Client: Here is the target, 6-phosphofructokinase 2 from Bartonella, possibly just one domain: MEKVLTVTFNPTVDAASEAEVVRPTHKIRTFDESFHPGGGGINVARVVHRLGGDVKALYASGGIMGNVLNHLLEDRGIQCIKIAISGNTRVNNVIHERASGMEYRFIAEGPIMKETEWKAVIDATKNSNGTGLL

And here is the starting nanobody: EVQLVESGGGLVQAGGSLRLSCAASGSISRIKVMGWYRQAPGKQRVVVASIDDSNFPMYSNSVKGRFTISRDNAKNTVYLQMNSLKPEDTAVYYCWLEDSIYDGYWGQGTQVTVSS

Folding the sequences together gives this model.
Amino acid sequence: MEKVLTVTFNPTVDAASEAEVVRPTHKIRTFDESFHPGGGGINVARVVHRLGGDVKALYASGGIMGNVLNHLLEDRGIQCIKIAISGNTRVNNVIHERASGMEYRFIAEGPIMKETEWKAVIDATKNSNGTGLL
Amino acid sequence: EVQLVESGGGLVQAGGSLRLSCAASGSISRIKVMGWYRQAPGKQRVVVASIDDSNFPMYSNSVKGRFTISRDNAKNTVYLQMNSLKPEDTAVYYCWLEDSIYDGYWGQGTQVTVSS
């Protein structure tokens, strides 16, 4: 059986919610808030897992939000290879505006990774012996 | 309610080409990721290619260089151009998508058969 390994250097906790109207300089009330593990490779891993495929997600995470990301993936039953970093995992916010049907996306830059940290991600990728790397 | 309809499958000789299309219809939130997976008889599903909302493609190693994924956001449609087809590409090809509220959808599939 072919296993897929996905690699995500800069994952995210995606915070999604809705608002009736988004107005600058005003307090904006949101509802139906939800949190999802995100990032390019993690998005693929999430979908492959939902489809019943055999996948592992390799990613770098750190800090309190890194712990949130880890729990979001574990709660979904996705197999993970976690690489600890000193920086805090980023949060991205998406607000769906009901009045217009449009959305606002606030995309964080994410933590700066030390050379030792991104090398650890590369080394873990090599050591996993995975096939079908995305 | 979202519906995905695949088209473009068929029978082709090894070395040939096919172009798959998948159109999403219904009440769709913004599409975050679209892609293709395939399943051969008695085999597990495998991801073939995906394309995100920044138009950046990802390919499995078995198809990289031979297949090209693209999307038309105005039509909520994803395409898979399959070149240099091999018998091991024979499978039912399914389109899938995930929207901006993390709901997932997939179609009924289209058969691709590559004869040697």
């Amino acid at each position: 059986m072919e296993k897929v390994l996905t690699v995500t250097f800069n994952p995210t906790v995606d915070a999604a919610s809705e608002a009736e109207v988004v107005r600058p300089t005003h307090k904006i009330r949101t509802f139906d808030e939800s949190f999802h593990p995100g990032g390019g490779g993690i998005n693929v891993a999430r979908v492959v897992h939902r489809l019943g495929g055999d996948v592992k997600a390799l990613y770098a995470s750190g800090g309190i939000m890194g712990n949130v990301l880890n729990h979001l993936l574990e709660d979904r039953g996705i197999q993970c290879i976690k690489i600890a970093i000193s920086g805090n995992t980023r949060v991205n916010n998406v607000i769906h505006e009901r009045a217009s049907g449009m959305e606002y996306r606030f995309i964080a830059e994410g933590p700066i990774m030390k050379e030792t940290e991104w090398k650890a991600v590369i080394d873990a990728t090599k050591n996993s012996n995975g096939t079908g790397l995305l | 309610e979202v519906q995905l309809v695949e088209s473009g499958g068929g029978l082709v000789q090894a070395g040939g080409s096919l172009r798959l299309s998948c159109a999403a219809s219904g009440s769709i939130s913004r599409i975050k990721v679209m892609g293709w997976y395939r399943q051969a008889p008695g085999k597990q599903r495998v991801v073939v290619a995906s394309i995100d909302d920044s138009n950046f493609p990802m390919y499995s190693n078995s198809v990289k260089g031979r297949f090209t994924i693209s999307r038309d956001n105005a039509k909520n449609t994803v395409y898979l151009q399959m070149n240099s087809l091999k018998p091991e590409d024979t499978a039912v090809y399914y389109c899938w998508l995930e929207d901006s509220i993390y709901d997932g959808y997939w179609g009924q599939g289209t058969q691709v058969t590559v004869s040697s």

What does the site look like?

Consultant: It centers on a target helix carrying Asn43, Val44, Arg46, Val47, Arg50 and Leu51. Nearby strands supply Asp14, His36, His96, Glu103 and Arg105, and the chain's tail adds Thr131 to Leu134. Numbering is sequential along each chain, with no antibody scheme. All structures and outcomes here are computed, and none is measured. Each round's mutations are made in the binder and compared with the reference, the best design so far.

Client: Is predicted binding preserved, improved or reduced following p.Tyr102Arg, p.Asp103Arg and p.Gly104Gln in CDR3?

Consultant: Reduced. In the reference, Tyr102 hydrogen-bonds to target Asp14 and lies against His36 and Arg46, while binder residues 103 and 104 only graze target Arg50. The variant has no reliable pose. Two new positive charges near target arginines may be unfavorable, but the three mutations cannot be separated.

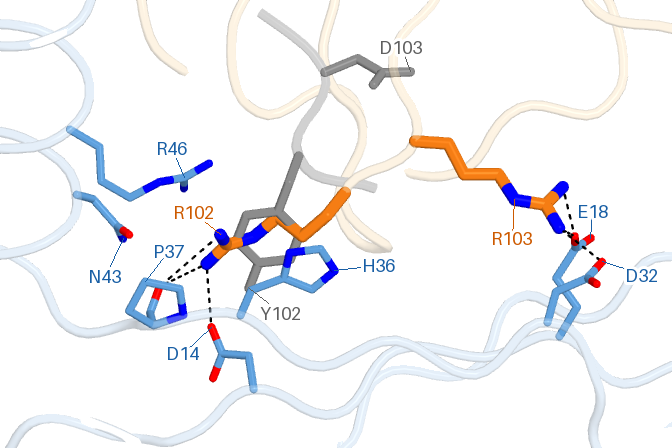
Mutations p.Tyr102Arg and p.Asp103Arg near target Asp14, His36 and Arg46, with old side chains gray, new ones orange and target residues blue. These views use one predicted model apiece and draw its polar contacts as dashes; the text goes by what most predictions agree on, which may be fewer bonds.

Client: Would a variant with p.Arg30Ser and p.Lys32Leu in CDR1 be preferred over the reference?

Consultant: No, the reference is predicted to bind far better. Its Arg30 packs against target Glu103 and Arg105, forming a salt bridge with the glutamate, and its Lys32 pairs with target Asp14. Neither replacement is charged, and serine has little reach. Without a dependable pose, I cannot say which loss matters.

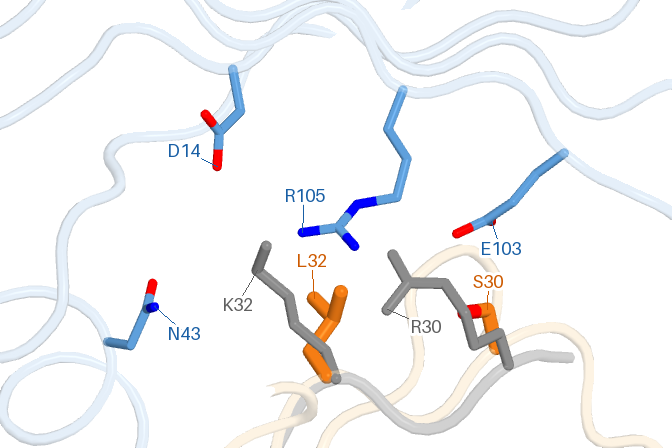
Mutations p.Arg30Ser and p.Lys32Leu, overlaid on the reference pose, with target Asp14, Asn43, Glu103 and Arg105.

Client: What consequence does p.Ile101Leu in CDR3 have?

Consultant: Predicted binding becomes stronger, and this is the new reference. Ile101 has no consistent contact, whereas Leu101 rests on target His96. Leucine branches farther from the backbone, which probably helps it reach the ring.

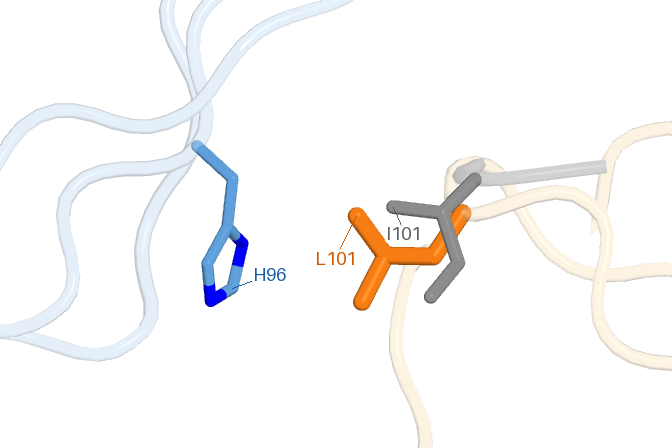
Mutation p.Ile101Leu beside target His96.

Client: With p.Lys32Ile, p.Met58Arg and p.Gly104Met, is modelled binding stronger or weaker?

Consultant: Stronger, so all three carry forward. Binder residue 32 trades its salt bridge with target Asp14 for packing on Asn43, which binder Val33 relinquishes. In CDR2, Met58 lies on target Val4, Val44, Gly132 and Leu133, while Arg58 meets Gly40 and Leu134. Met104 covers target Val47, Arg50 and Leu51, where glycine only brushes Arg50. Binder Gln44 also picks up target Met1. Burying more of the helix's nonpolar face plausibly helps, though no mutation earns individual credit.

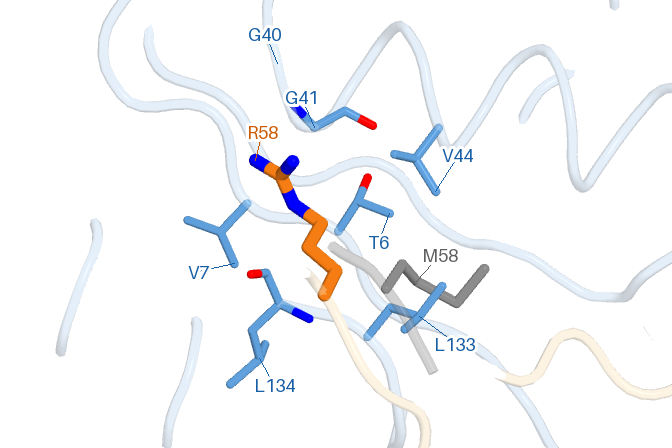
Mutation p.Met58Arg among target Gly40, Val44, Leu133 and Leu134.

Client: Is p.Trp96Gln in CDR3 tolerated without loss of predicted affinity?

Consultant: No, the predicted loss is large. Trp96 packs against target Val47, and with glutamine the complex cannot be placed confidently. A smaller, polar side chain is probably poor cover for that hydrophobic spot.

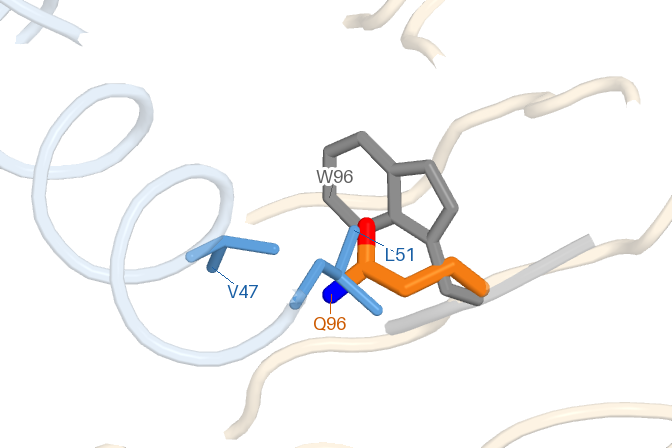
Mutation p.Trp96Gln, overlaid on the reference pose, with target Val47 and Leu51.

Client: Can p.Tyr102Leu be regarded as beneficial?

Consultant: No, it is predicted to be highly detrimental. Tyr102 packs on target His36 and Arg46, and its backbone hydrogen-bonds to Arg50. Leucine keeps only His36, although binder Asn61 gains a hydrogen bond to the backbone of target Thr131. The flat ring probably suits the histidine and arginine better.

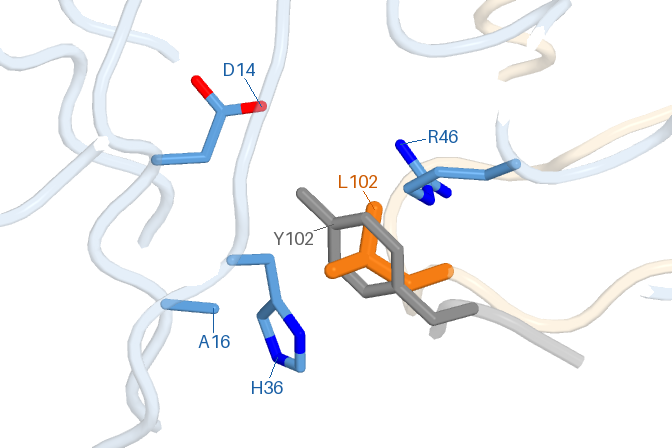
Mutation p.Tyr102Leu near target Asp14, His36 and Arg46.

Client: Do p.Arg30Lys, p.Ser50Asn and p.Asp53Asn preserve, improve or reduce predicted binding?

Consultant: They reduce it sharply, leaving no trustworthy pose. Lysine keeps the charge of Arg30 but lacks the flat end group that may help it lie on target Glu103 and Arg105. In CDR2, Ser50 and Asp53 only skim target Val44 and Arg105, respectively. Any of the three could be responsible.

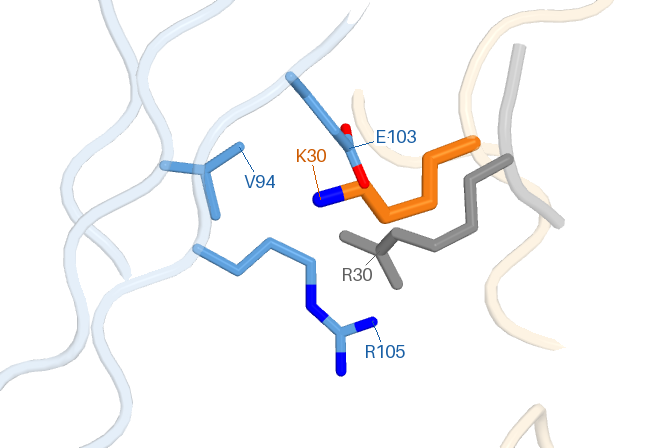
Mutation p.Arg30Lys, overlaid on the reference pose, with target Val94, Glu103 and Arg105.

Client: Would p.Arg30Tyr with p.Tyr59Leu be preferred for engaging the target?

Consultant: Yes, this variant is predicted to bind better and becomes the reference. Tyr30 still packs on target Glu103 and Arg105. It gives up the salt bridge but also removes a positive charge next to Arg105, which may be a good trade. Binder residue 59, in CDR2, grazes target Leu133 either way, and binder Asn61 gains a hydrogen bond to the target's Thr131 backbone.

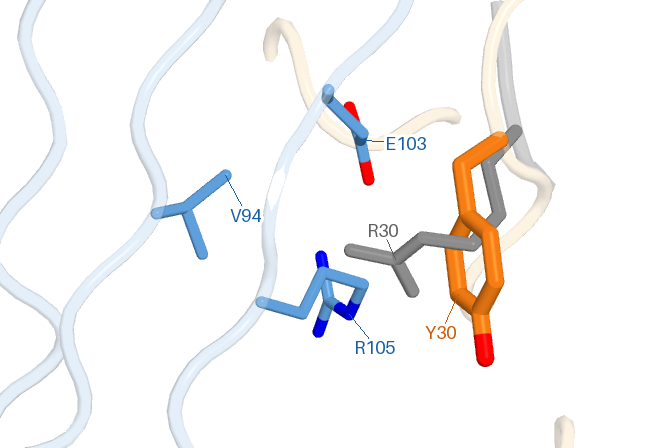
Mutation p.Arg30Tyr beside target Val94, Glu103 and Arg105.

Client: What follows from reverting one of those, with p.Leu59Tyr?

Consultant: Predicted binding is essentially unchanged, so the reference keeps Leu59. Leucine brushes target Leu133, and tyrosine brushes Leu133 and Leu134. This points to Tyr30 as the source of the previous round's gain.

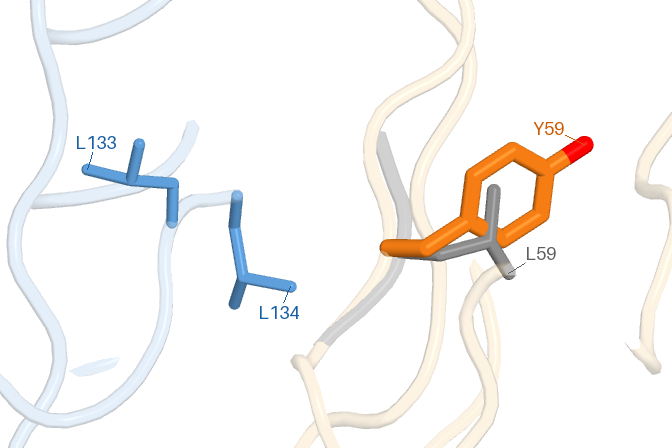
Mutation p.Leu59Tyr near target Leu133 and Leu134.

Client: Pick the word for predicted binding with p.Asp52Gly, p.Leu59Ser and p.Ser100Thr: stronger or weaker?

Consultant: Weaker, by a wide margin. In CDR2, residue 52 loses its faint touch on target Gly40, and residue 59 stays peripheral. In CDR3, Thr100 keeps serine's hydrogen bond to target Glu103, adds packing there and bonds through its backbone to His96. Binder Asp53 also gains a salt bridge with target Arg105. These contacts do not explain the drop.

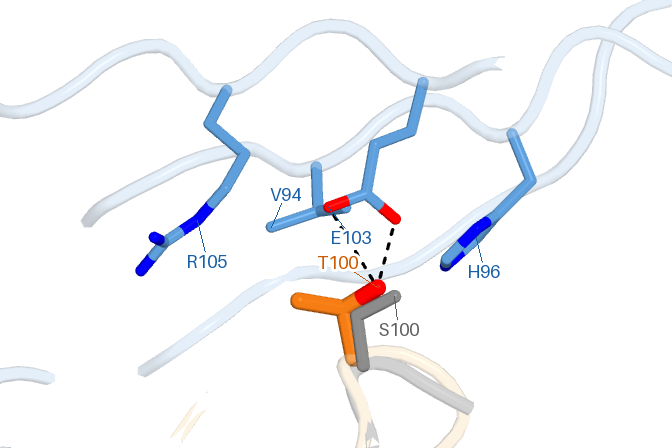
Mutation p.Ser100Thr with target His96, Glu103 and Arg105.

Client: Are p.Asp52Ser and p.Leu101Pro tolerated?

Consultant: No, predicted affinity falls steeply. Ser52 sits closer against target Gly40 than aspartate does, but Pro101 loses leucine's contact with target His96. Packing shifts elsewhere too: binder Val33 gains target Asn43 and Val47, while binder Tyr37 leaves target Leu51 and binder Arg58 leaves Gly40. Proline may distort CDR3, though losing Asp52 could also matter.

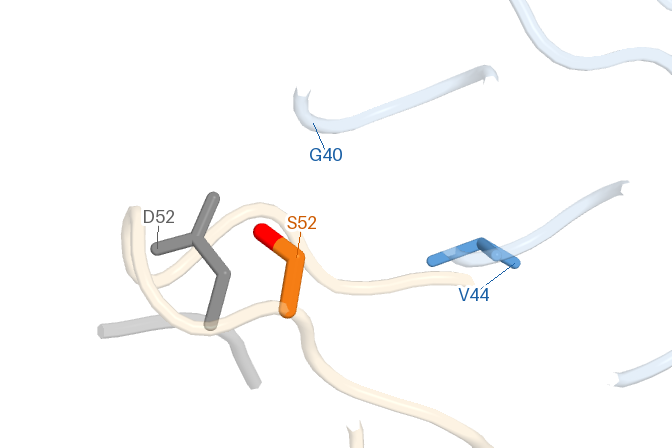
Mutation p.Asp52Ser beside target Gly40 and Val44.

Client: Can p.Leu59Ile with p.Trp96Phe be considered beneficial?

Consultant: No, the pair is predicted to be detrimental. Ile59 remains at the fringe, near target Leu133 and Leu134. Phe96 keeps tryptophan's contact with target Val47 and adds Leu51, so the contacts offer no clear cause. Tryptophan's larger ring may fill the space better, but that mutation is not isolated.

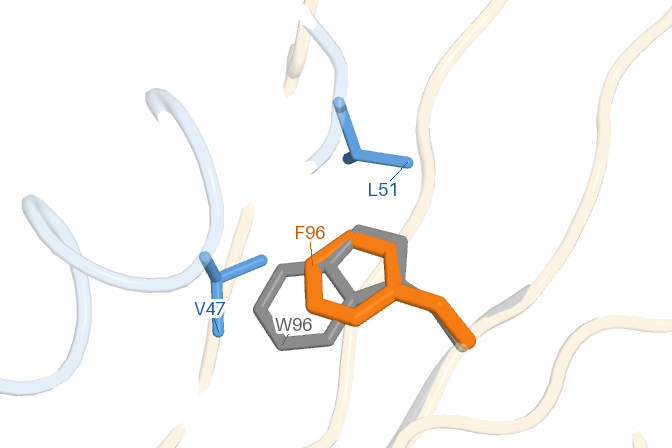
Mutation p.Trp96Phe against target Val47 and Leu51.

Client: After p.Ser50Arg and p.Tyr102Asn, is modelled binding preserved, improved or reduced?

Consultant: Greatly reduced, with no credible pose. Asparagine lacks the ring that lets Tyr102 lie on target His36 and Arg46 while reaching Asp14. Binder residue 50 meanwhile goes from a small serine skimming target Val44 to a bulky, charged side chain. Either could be harmful.

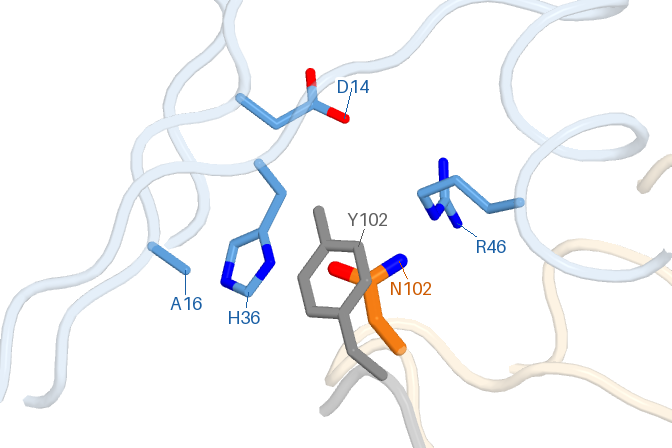
Mutation p.Tyr102Asn, overlaid on the reference pose, with target Asp14, His36 and Arg46.

Client: Would p.Ser50Phe with p.Leu59Met be preferred over the reference?

Consultant: No, the reference is expected to bind better. Phe50 goes beyond serine's light touch to pack on target Val44, Val48 and Leu134, and binder Trp96 gains target Leu51. Met59 stays marginal. The extra packing does not account for the result, though crowding at binder position 50 is possible.

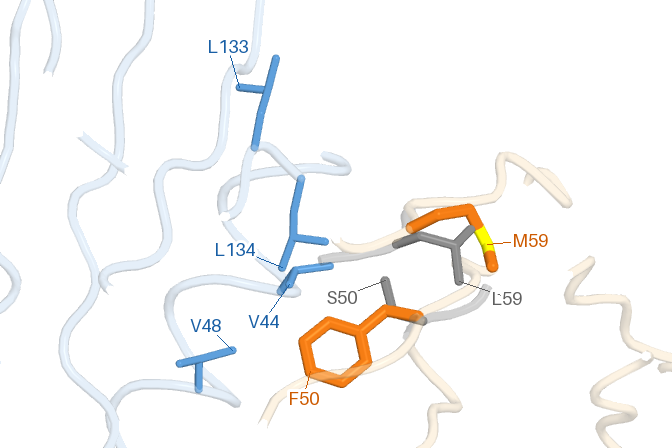
Mutations p.Ser50Phe and p.Leu59Met with target Val44, Val48, Leu133 and Leu134.

Client: What consequence does p.Tyr102Phe have?

Consultant: Predicted binding becomes weaker. The ring still lies on target His36 and Arg46, but the hydrogen bond to Asp14 disappears, as does the backbone bond to target Arg50. Only a hydroxyl is removed, so that group appears to help anchor the loop.

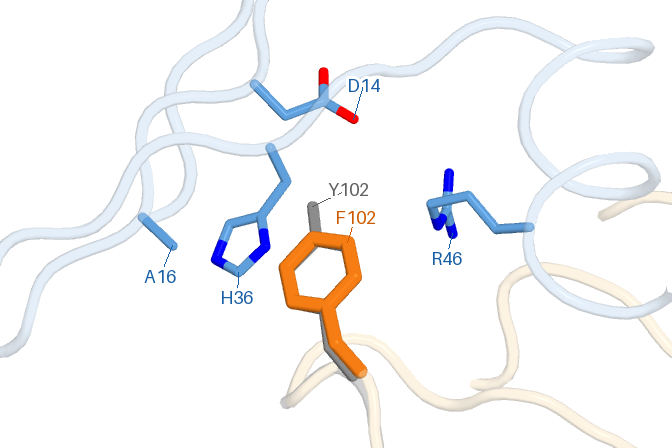
Mutation p.Tyr102Phe near target Asp14, His36 and Arg46.

Client: And with p.Val33Pro, p.Phe56Leu and p.Tyr102Phe together, stronger or weaker?

Consultant: Weaker, according to the prediction. Phe102 again lacks both hydrogen bonds. In CDR1, Val33 skims target Asn43, Val44 and Val47, and proline only Asn43. Residue 56, in CDR2, has no lasting contact either way. Binder Asp53 pairs with target Arg105, but binder Ile32, Asn61 and Glu98 each lose a contact. Since p.Tyr102Phe is unfavorable alone, the other two need not be at fault.

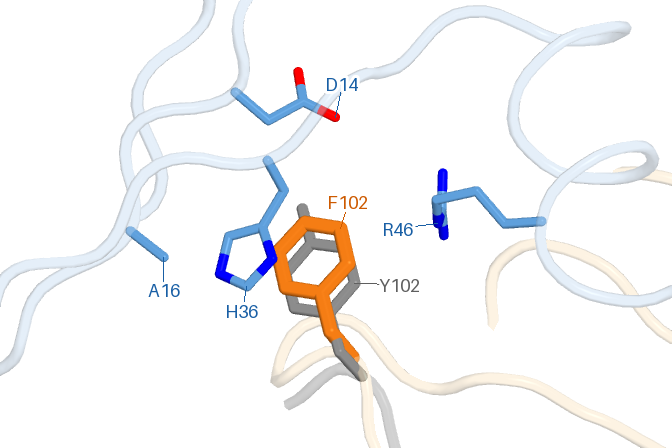
Mutation p.Tyr102Phe in the triple variant, with target Asp14, His36 and Arg46.

Client: Is p.Tyr102Val tolerated without loss of predicted affinity?

Consultant: No, predicted affinity drops. Valine keeps target His36 but loses Arg46 and both hydrogen bonds, probably for want of a ring and hydroxyl. Binder Ile32, Glu98 and Met104 each shed a contact, while binder Asp53, Ser100 and Trp106 each gain one. The contacts leave unclear why the penalty is smaller than with leucine.

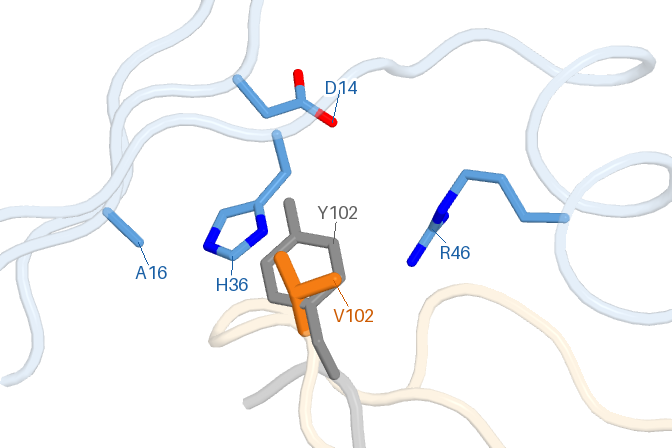
Mutation p.Tyr102Val near target Asp14, His36 and Arg46.

Client: Which design comes out best overall?

Consultant: The one from round eight, carrying p.Arg30Tyr, p.Lys32Ile, p.Met58Arg, p.Tyr59Leu, p.Ile101Leu and p.Gly104Met. It has a confidently modelled interface and is predicted to bind far better than the starting nanobody.

Its sequence is: EVQLVESGGGLVQAGGSLRLSCAASGSISYIIVMGWYRQAPGKQRVVVASIDDSNFPRLSNSVKGRFTISRDNAKNTVYLQMNSLKPEDTAVYYCWLEDSLYDMYWGQGTQVTVSS

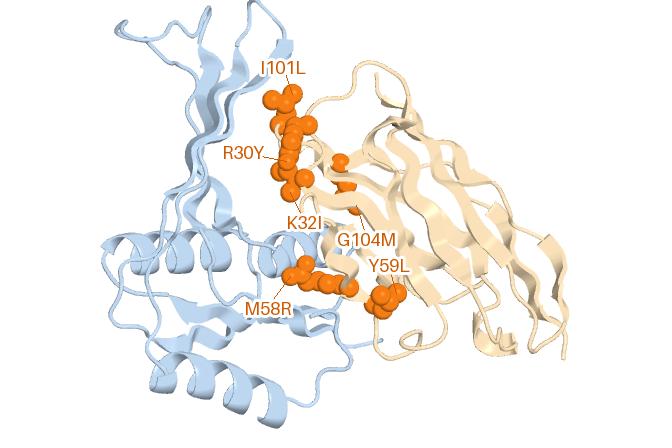
The whole final complex, with the target pale blue, the binder pale orange and side chains that differ from the start as orange spheres.

Client: So what does this target want from a binder?

Consultant: The predictions favor nonpolar cover for the target helix around Val47 and Leu51, supplied by binder Trp96 and Met104 with framework Tyr37 and Arg45. They favor tyrosine at binder position 102, with its ring on target His36 and Arg46 and its hydroxyl toward Asp14. They also favor leucine at 101 against target His96, and tyrosine over arginine at 30, across target Glu103 and Arg105.

Binder Glu98 supplies a negative charge for target Arg46, and binder Ser100 a hydrogen bond to target Glu103. Ile32 and Arg58 arrive together with Met104, so their separate worth is unknown. Position 59 accepts leucine or tyrosine.

The predictions argue most clearly against replacing binder Tyr102 or putting glutamine at 96. Enlarging binder Ser50, replacing Asp52 or placing proline at 101 also looks risky, though that evidence comes only from combined mutations. Extra contacts alone do not guarantee better predicted binding.